Side-chain replacements in a minibinder against a Frankia pyrophosphorylase

The target was a protein from Frankia annotated as a pyrophosphorylase, and the sequence used may represent just one domain. Its binding site was a largely helical surface of mixed hydrophobic and polar residues. All structures and binding effects here were model predictions, and experiments might show otherwise.

Target sequence: MARVVSTDTARDAIGRMQQIINSGLSQEIQNLEREGQLLSDPNNWDGGLAVQFRADIWPQTKTALDNAVTQLGALQQKVSQINTDIMNAGGN

The starting binder, a 90-residue minibinder with three helices: MEEEESEKSEIKKIRKELEFIRRMLRFIRRLRSKDEDGKAHALALFEAARKFFEKMAEAISDEEDDPSVPPEFKTVKKLIRAALEELEEQ

A model of the two together, with the target as the first chain:
């Protein structure tokens, strides 16, 4: 039966997810933040809509980027907990 | 206590955060046609957002038949793919 393969597959998926969250997404968030900051600089883009971007849109988006990675990590921790509970069903 | 409600809450939070990012991209996309000074930065921001969503999708397992992969991951992957599809529809 595939129960053992499923456990190893989930552990591998958790490991990939954690590695991507810890290094890959951090890098992409830094890239996104750089571009958003450049667009928020009135020397690069100005006007009424540019003011709306740097005053409202971008600060909320930067927070959303950080929160999305945090919530993805929380979901990954729930997957890790489910795997642990399955393994602990052995009576320990 | 119900563990299911906690998982539903986290999916709701991720959905909301992705919606904020998508709203920003729609805002910038519309500006691109009307503001030459912002066009290069809007394109760079779209590329950075696309790479971010691709990296998030890569973080989610491709093992669709794996019963150890919770349905929450599939829901999140669908949300990310919807965002990627929206970026391609320009």
């Amino acid at each position: 039966m595939a129960r053992v393969v499923s456990t190893d597959t989930a552990r591998d998926a958790i490991g990939r997810m954690q590695q991507i969250i810890n290094s890959g997404l951090s890098q992409e968030i830094q890239n996104l933040e750089r571009e958003g900051q450049l667009l928020s600089d009135p020397n690069n883009w100005d006007g009424g809509l540019a003011v709306q971007f740097r005053a409202d849109i971008w600060p909320q988006t930067k927070t959303a980027l950080d929160n999305a990675v945090t919530q993805l990590g929380a979901l990954q921790q729930k997957v890790s907990q489910i795997n642990t509970d399955i393994m602990n069903a052995g009576g320990n | 206590m119900e563990e299911e409600e906690s998982e539903k809450s986290e999916i709701k939070k991720i959905r909301k955060e992705l919606e904020f990012i998508r709203r920003m991209l729609r805002f910038i996309r519309r500006l691109r046609s009307k503001d030459e000074d912002g066009k290069a930065h809007a394109l760079a921001l779209f590329e950075a957002a696309r790479k971010f969503f691709e990296k998030m999708a890569e973080a989610i397992s491709d093992e669709e038949d794996d019963p150890s992969v919770p349905p929450e991951f599939k829901t999140v992957k669908k949300l990310i793919r919807a965002a990627l599809e929206e970026l391609e529809e320009q």

Each variant was made from, and compared with, the best design so far, called the parent. Replacements always refer to the binder.

1. The Met24Ile variant, modelled with the target, was seemingly a weaker binder. Met24, in helix 1, had lain against target Phe53, Ile57 and Thr61, whereas isoleucine no longer reached Phe53. The shorter, branched side chain probably filled this hydrophobic patch less well. The parent was kept.

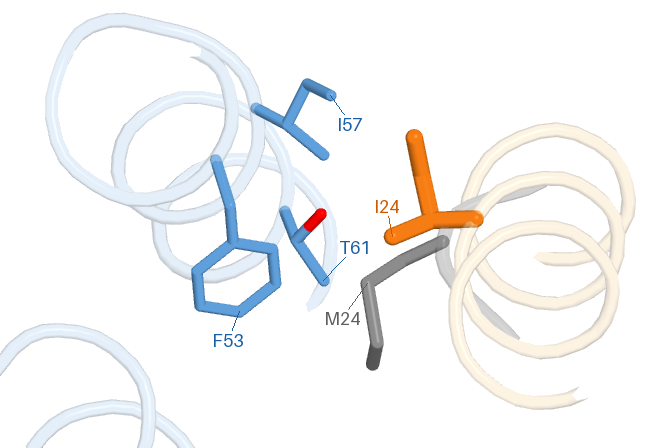
Met24Ile beside target Phe53, Ile57 and Thr61, with the old side chain gray, the new one orange and target residues blue. Each close-up shows one of several predicted models, with close polar atoms joined by dashes; a bond that most other predictions lack is treated as absent in the text.

2. Judged against the parent, the Ile14Val + Phe73Tyr variant had a looser predicted hold. Valine in helix 1 still met target Gln71. Tyrosine in helix 3 kept the packing against target Met17, Leu75 and Val79 and added hydrogen bonds to the backbone of Leu75 and Gln76. These contacts did not explain the decline, and the pair was dropped.

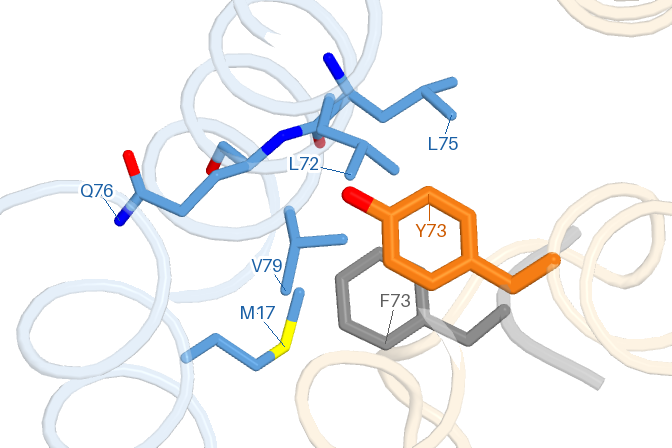
Phe73Tyr near target Met17, Leu75, Gln76 and Val79.

3. Lys13Ala + Ile21Gln + Leu45His + Lys55Glu was predicted to be highly detrimental to binding. No reliable pose emerged, and the parent stayed. Binder Ile21 had touched target Ala64 and Leu65, and Leu45 had touched Glu35 and Phe53, so polar replacements may have spoiled hydrophobic packing. Lys13 and Lys55 had also been at the interface, leaving the cause unresolved.

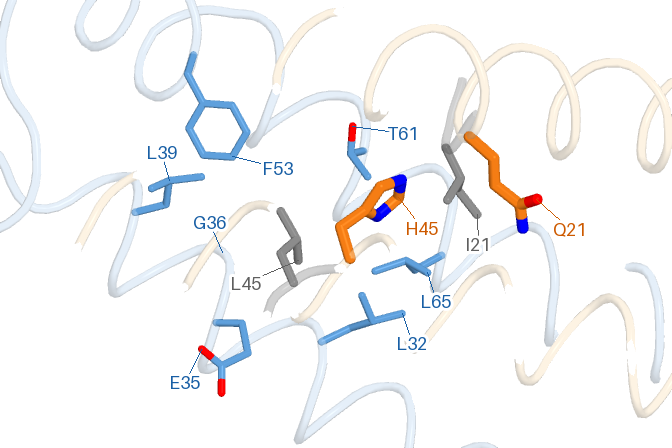
Leu45His and Ile21Gln laid onto the parent's pose, near target Glu35, Phe53 and Leu65.

4. The Glu10Arg + Leu31Gly variant was modelled as a stronger binder and became the parent. In helix 1, Glu10 had rested on target Lys78. Arginine instead hydrogen-bonded to Gln71 and lay along Ala74 and Leu75, while binder Glu7 formed a salt bridge with Lys78. Glycine gave up most of Leu31's contact with target Trp45 and Leu49, and binder Asp35 lost its hydrogen bond to Trp45. The gains around position 10 may have outweighed these losses, though neither replacement was tested alone.

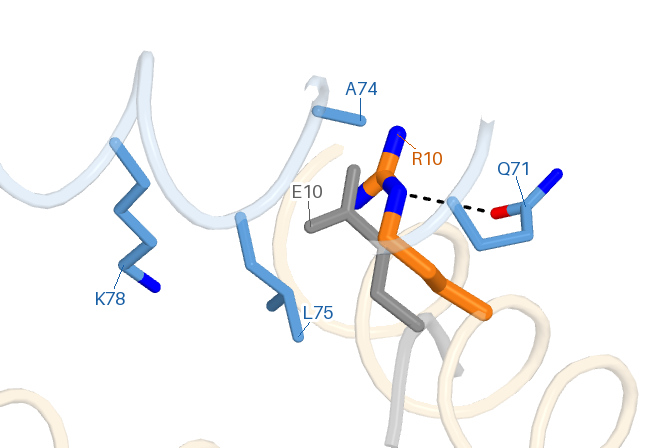
Glu10Arg with target Gln71, Ala74, Leu75 and Lys78.

5. Against the new parent, Glu17Leu + Phe27Leu + Lys55Arg + Glu58Gln gave a far looser predicted hold, with no dependable pose, and was discarded. It removed both Glu17's capacity to hydrogen-bond to target Asn67 and the Phe27 ring that had covered target Leu49, Gln52, Phe53 and Ile57. Either loss could have mattered, as could the helix 2 changes beside target Ile20.

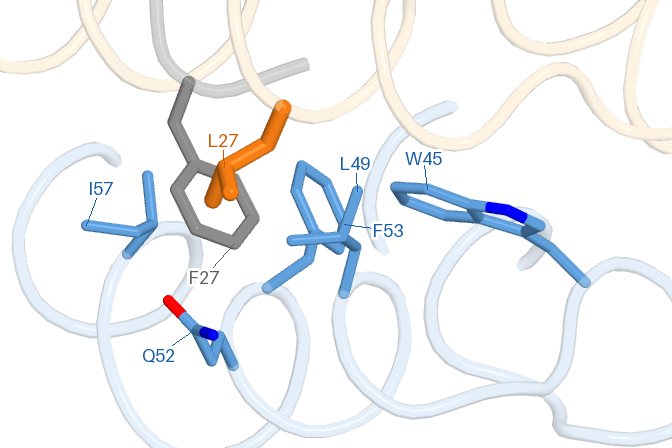
Phe27Leu near target Leu49, Gln52, Phe53 and Ile57.

6. Applied to this binder, Met24Leu + Asp37Phe + Phe52His + Glu72Arg was predicted to harm binding severely. The complex could not be modelled with confidence, and the parent stood. Binder Asp37 and Glu72 had been peripheral, whereas Met24 and Phe52 had occupied hydrophobic patches. Reshaping Met24, or placing polar histidine among target Leu25, Ile29, Leu32 and Leu65, seemed the likelier causes.

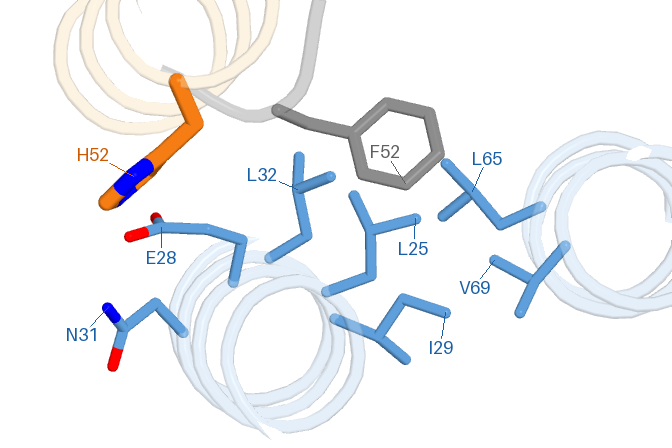
Phe52His laid onto the parent's pose, among target Leu25, Ile29, Leu32 and Leu65.

7. The Gly38Leu variant appeared in the model to bind more strongly and was carried forward. Gly38, early in helix 2, had made a backbone hydrogen bond with target Asn44. Leucine instead nestled against target Leu39 and Trp45, and binder Asp35 regained its hydrogen bond to Trp45. Covering this hydrophobic surface probably outweighed the contacts lost by nearby binder His41 and Ala42.

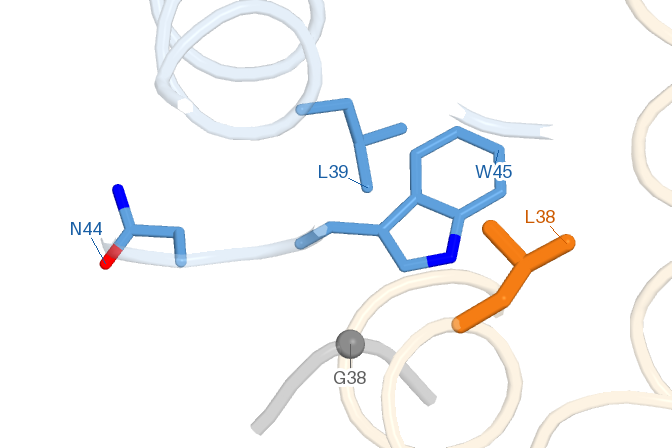
Gly38Leu beside target Leu39, Asn44 and Trp45.

8. Compared with the parent, the Phe27Val variant's predicted hold was far looser, and it was not kept. No credible pose was found. Valine was presumably too small to span target Leu49, Gln52, Phe53 and Ile57 as the helix 1 ring had done.

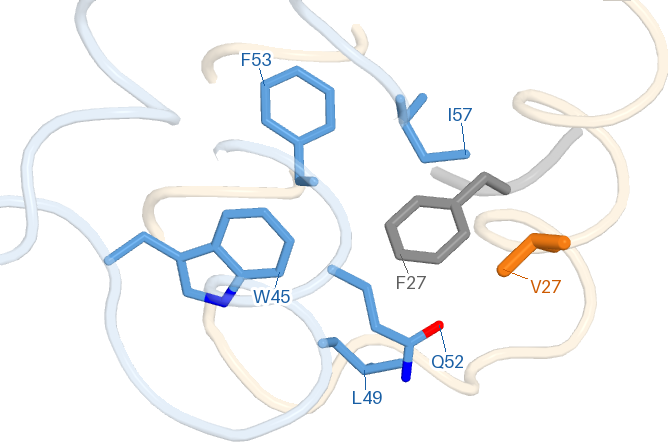
Phe27Val laid onto the parent's pose, facing target Leu49, Gln52, Phe53 and Ile57.

9. Glu3Gly + Arg10Leu + Asp37Tyr + Asp62Tyr was predicted to benefit binding and gave the next parent. Leucine kept arginine's contact with target Ala74 and Leu75 and also reached Lys78. Where the aspartates had contributed little, Tyr37 lay against target Leu39, Asn44 and Trp45, and Tyr62, in a loop, against Met17 and Val79. Position 3 lost only a marginal contact. Binder Glu17 and Ile14 gained hydrogen bonds to target Gln71, the latter through its backbone. Broader hydrophobic coverage plausibly helped, but no single replacement could be credited.

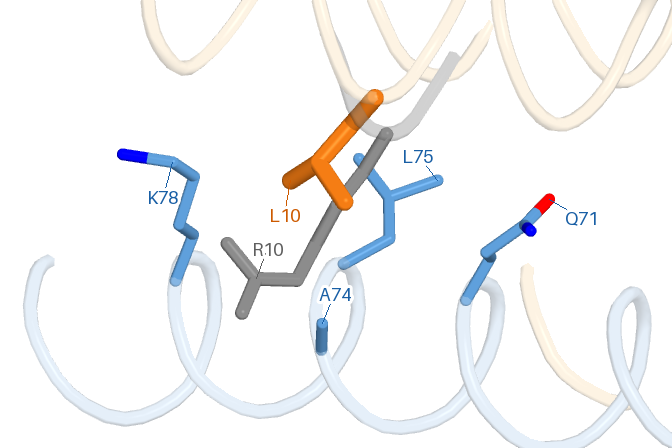
Arg10Leu with target Gln71, Ala74, Leu75 and Lys78.

10. The modelled Met24Phe variant was seemingly a much weaker binder, lacking a trustworthy pose, so the parent remained. Methionine had fitted among target Phe53, Ile57, Trp58 and Thr61. Taken with the isoleucine result, this suggested a need for a long, flexible side chain rather than hydrophobicity alone.

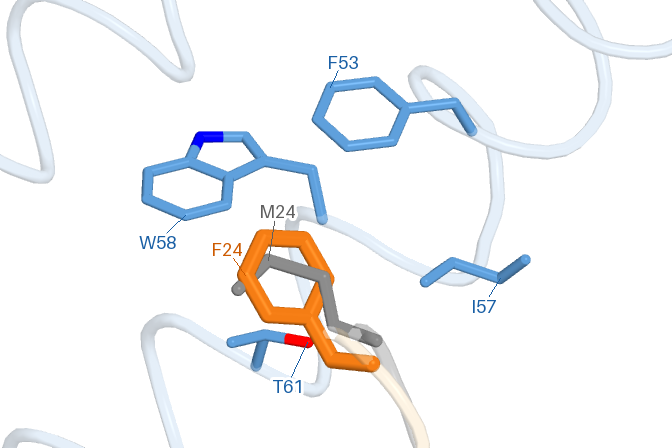
Met24Phe among target Phe53, Ile57, Trp58 and Thr61.

11. Relative to the parent, Glu17Leu gave a far looser predicted hold and was dropped. In helix 1, glutamate had hydrogen-bonded to target Asn67 and Gln71. Leucine could not, and touched Ala64 and Leu65 instead, while neighbouring binder contacts rearranged. The carboxylate probably helped keep this helix in register.

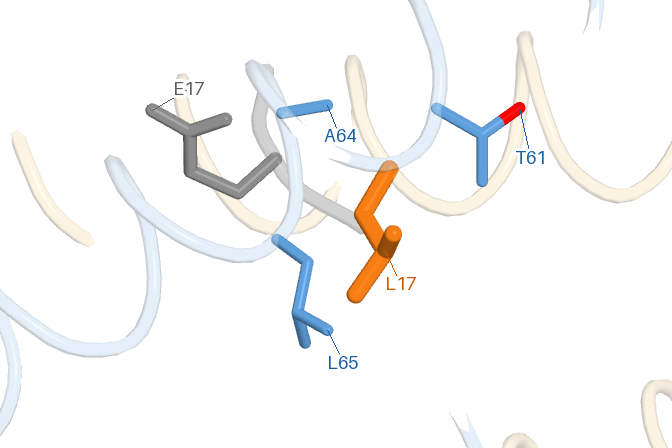
Glu17Leu near target Thr61, Ala64 and Leu65, with the parent laid onto the variant's pose.

12. Ala49Thr + Lys55Leu was predicted to be very damaging to binding, yielded no reliable pose and was discarded. In helix 2, Ala49 had only grazed target Leu32, while Lys55 had stretched across Ile20, Gly24, Leu25 and Glu28. Leucine lacked lysine's reach and a positive charge to complement Glu28, although crowding by threonine was also possible.

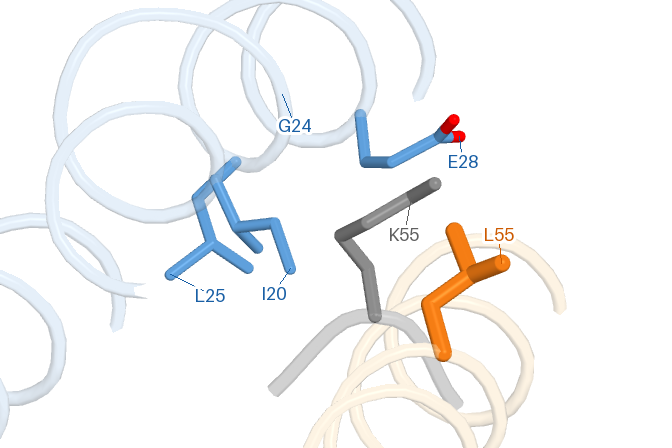
Lys55Leu laid onto the parent's pose, by target Ile20, Gly24, Leu25 and Glu28.

13. The Phe27Ile + Ala44Tyr + Glu58Met + Ser61Gln variant was modelled as a much weaker binder, with an uncertain pose, and was not retained. Binder Ala44 and Ser61 had scarcely met the target, and Glu58 had touched target Ile20. Loss of the Phe27 ring was the leading suspect, given the result with valine alone.

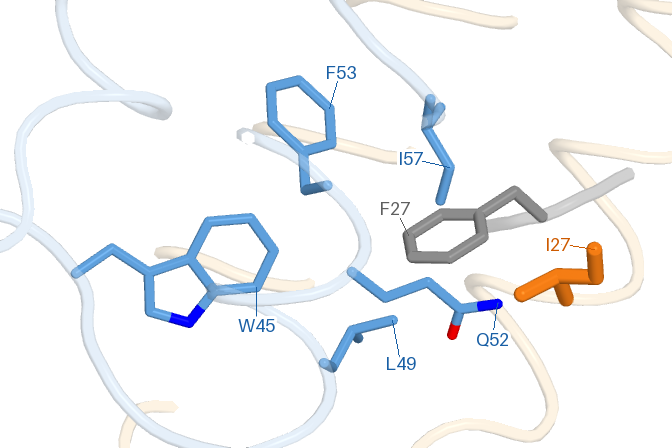
Phe27Ile near target Leu49, Gln52, Phe53 and Ile57.

14. Judged against the parent, Leu45Ile + Ala48His had a far looser predicted hold and was set aside. In helix 2, isoleucine kept target Glu35 and added Leu39, while histidine met Asn31 and Leu32 as alanine had. Elsewhere, binder Met24 lost target Phe53 and Trp58, and Glu17 lost its bond to Gln71. Extra bulk or branching may have wedged helix 1 away.

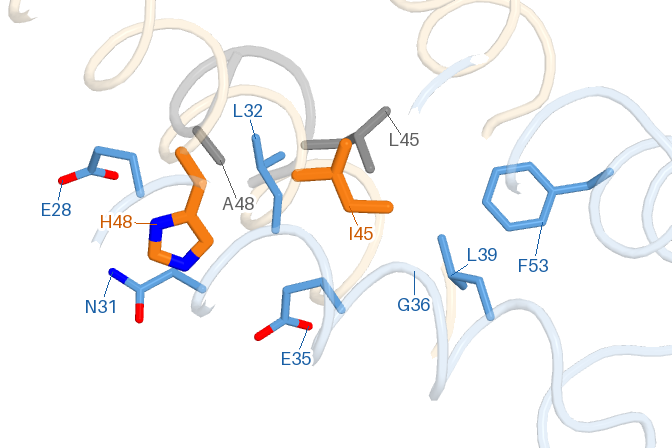
Leu45Ile and Ala48His near target Asn31, Leu32, Glu35 and Leu39.

15. Applied to this binder, Leu10Tyr was predicted to be strongly detrimental, and leucine stayed. Tyrosine still met target Ala74 and Leu75 but lost Lys78, and the hydrogen bonds from binder Ile14 and Glu17 to target Gln71 disappeared. The rigid ring may have displaced this end of helix 1.

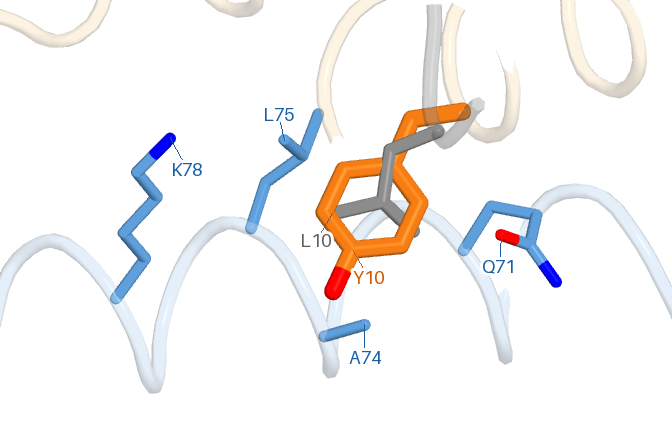
Leu10Tyr with target Gln71, Ala74, Leu75 and Lys78.

16. The His41Leu + Lys55Glu variant was seemingly a far weaker binder in the model, which found no convincing pose, so the parent stood. His41, in helix 2, had touched target Leu39. Glutamate at 55 would have faced target Glu28, making repulsion plausible, but its effect was not isolated.

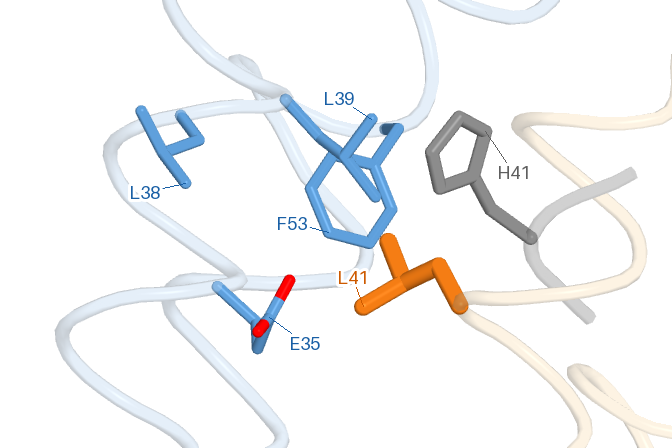
His41Leu near target Glu35, Leu38, Leu39 and Phe53.

17. The predicted hold of Tyr37Lys + Phe52Ala was neither clearly firmer nor looser, and the parent was retained. Lysine only brushed target Asn44 and Trp45. Alanine kept target Glu28 but gave up Leu25, Ile29, Leu32 and Leu65, while binder Ala49 picked up Leu32. The contacts did not explain this tolerance, but neither helix 2 ring appeared essential, at least when both were replaced together.

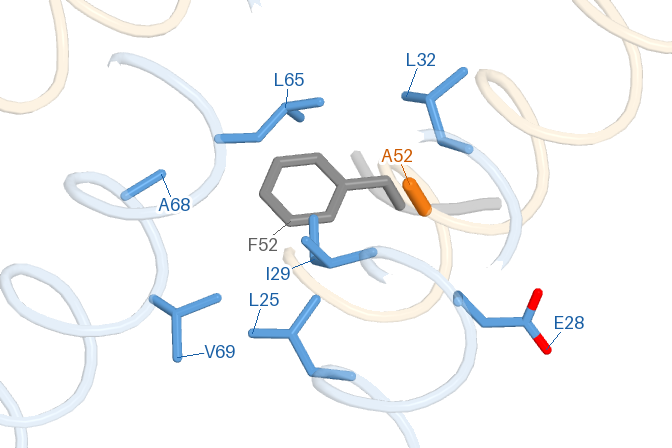
Phe52Ala facing target Leu25, Glu28, Ile29, Leu32 and Leu65.

18. Phe52Trp was predicted to impair binding greatly and was dropped. Tryptophan kept target Leu25 and Glu28 but traded Ile29, Leu32 and Leu65 for Ala68 and Val69. The pose shifted, separating binder Asp35 from target Trp45. This pocket apparently tolerated empty space better than excess bulk.

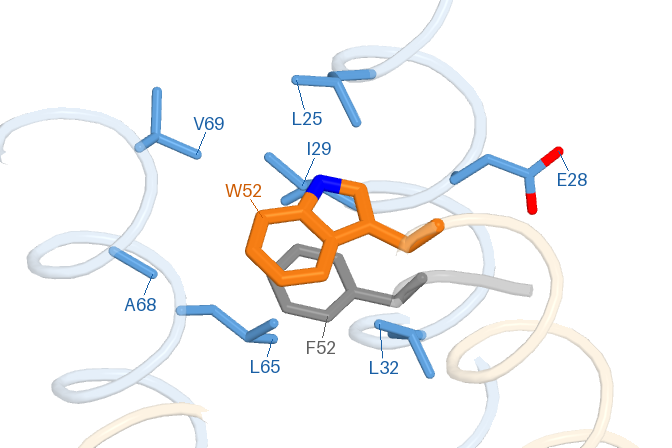
Phe52Trp among target Leu25, Glu28, Ile29, Leu32, Leu65, Ala68 and Val69.

19. The Lys13Glu variant, modelled in the complex, was seemingly a much weaker binder and was not kept. Glutamate still touched target Gln71, as lysine had, but binder Ile14 and Glu17 lost their hydrogen bonds to it. A negative charge one helical turn from Glu17 may have unsettled that arrangement.

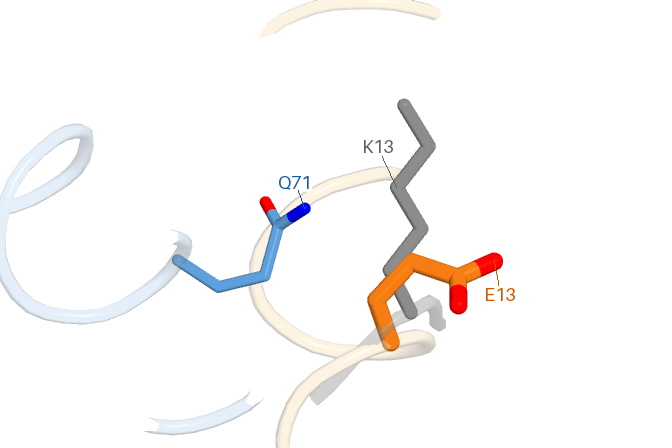
Lys13Glu beside target Gln71.

The best design overall was variant 9, predicted to bind far better than the start and with a confidently modelled interface. It differed from the start by Glu3Gly + Glu10Leu + Leu31Gly + Asp37Tyr + Gly38Leu + Asp62Tyr.

Final sequence: MEGEESEKSLIKKIRKELEFIRRMLRFIRRGRSKDEYLKAHALALFEAARKFFEKMAEAISYEEDDPSVPPEFKTVKKLIRAALEELEEQ

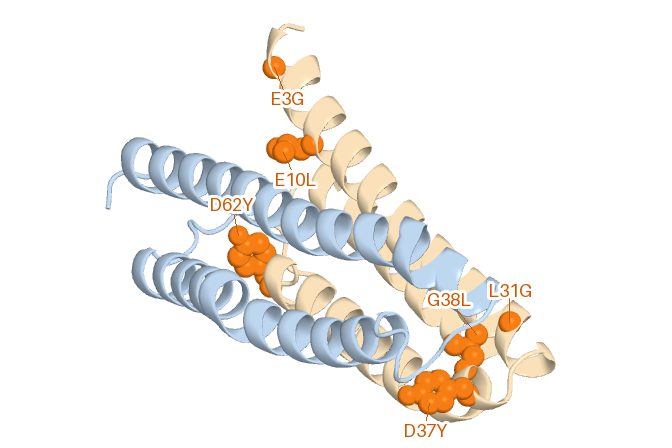
The final complex, with the target pale blue, the binder pale orange and side chains differing from the start as orange spheres.

The predictions favored an interface anchored by helix 1, with flexible methionine at binder position 24 and a phenylalanine ring at 27 covering the target's Phe53 and Ile57 patch. They also favored glutamate at 17 for hydrogen bonds to target Asn67 and Gln71, with lysine at 13 beside it. Leucine at 38, against target Leu39 and Trp45, was the only replacement predicted to help on its own. Leucine at 10, tyrosine at 62 and lysine at 55 were supported more tentatively, by results from combined replacements.

The predictions argued against a branched or aromatic residue at 24, a small one at 27, leucine at 17, glutamate at 13, tyrosine at 10 and tryptophan at 52. Phenylalanine fitted position 52 but seemed dispensable, so avoiding overfilling there appeared to matter more than making many contacts.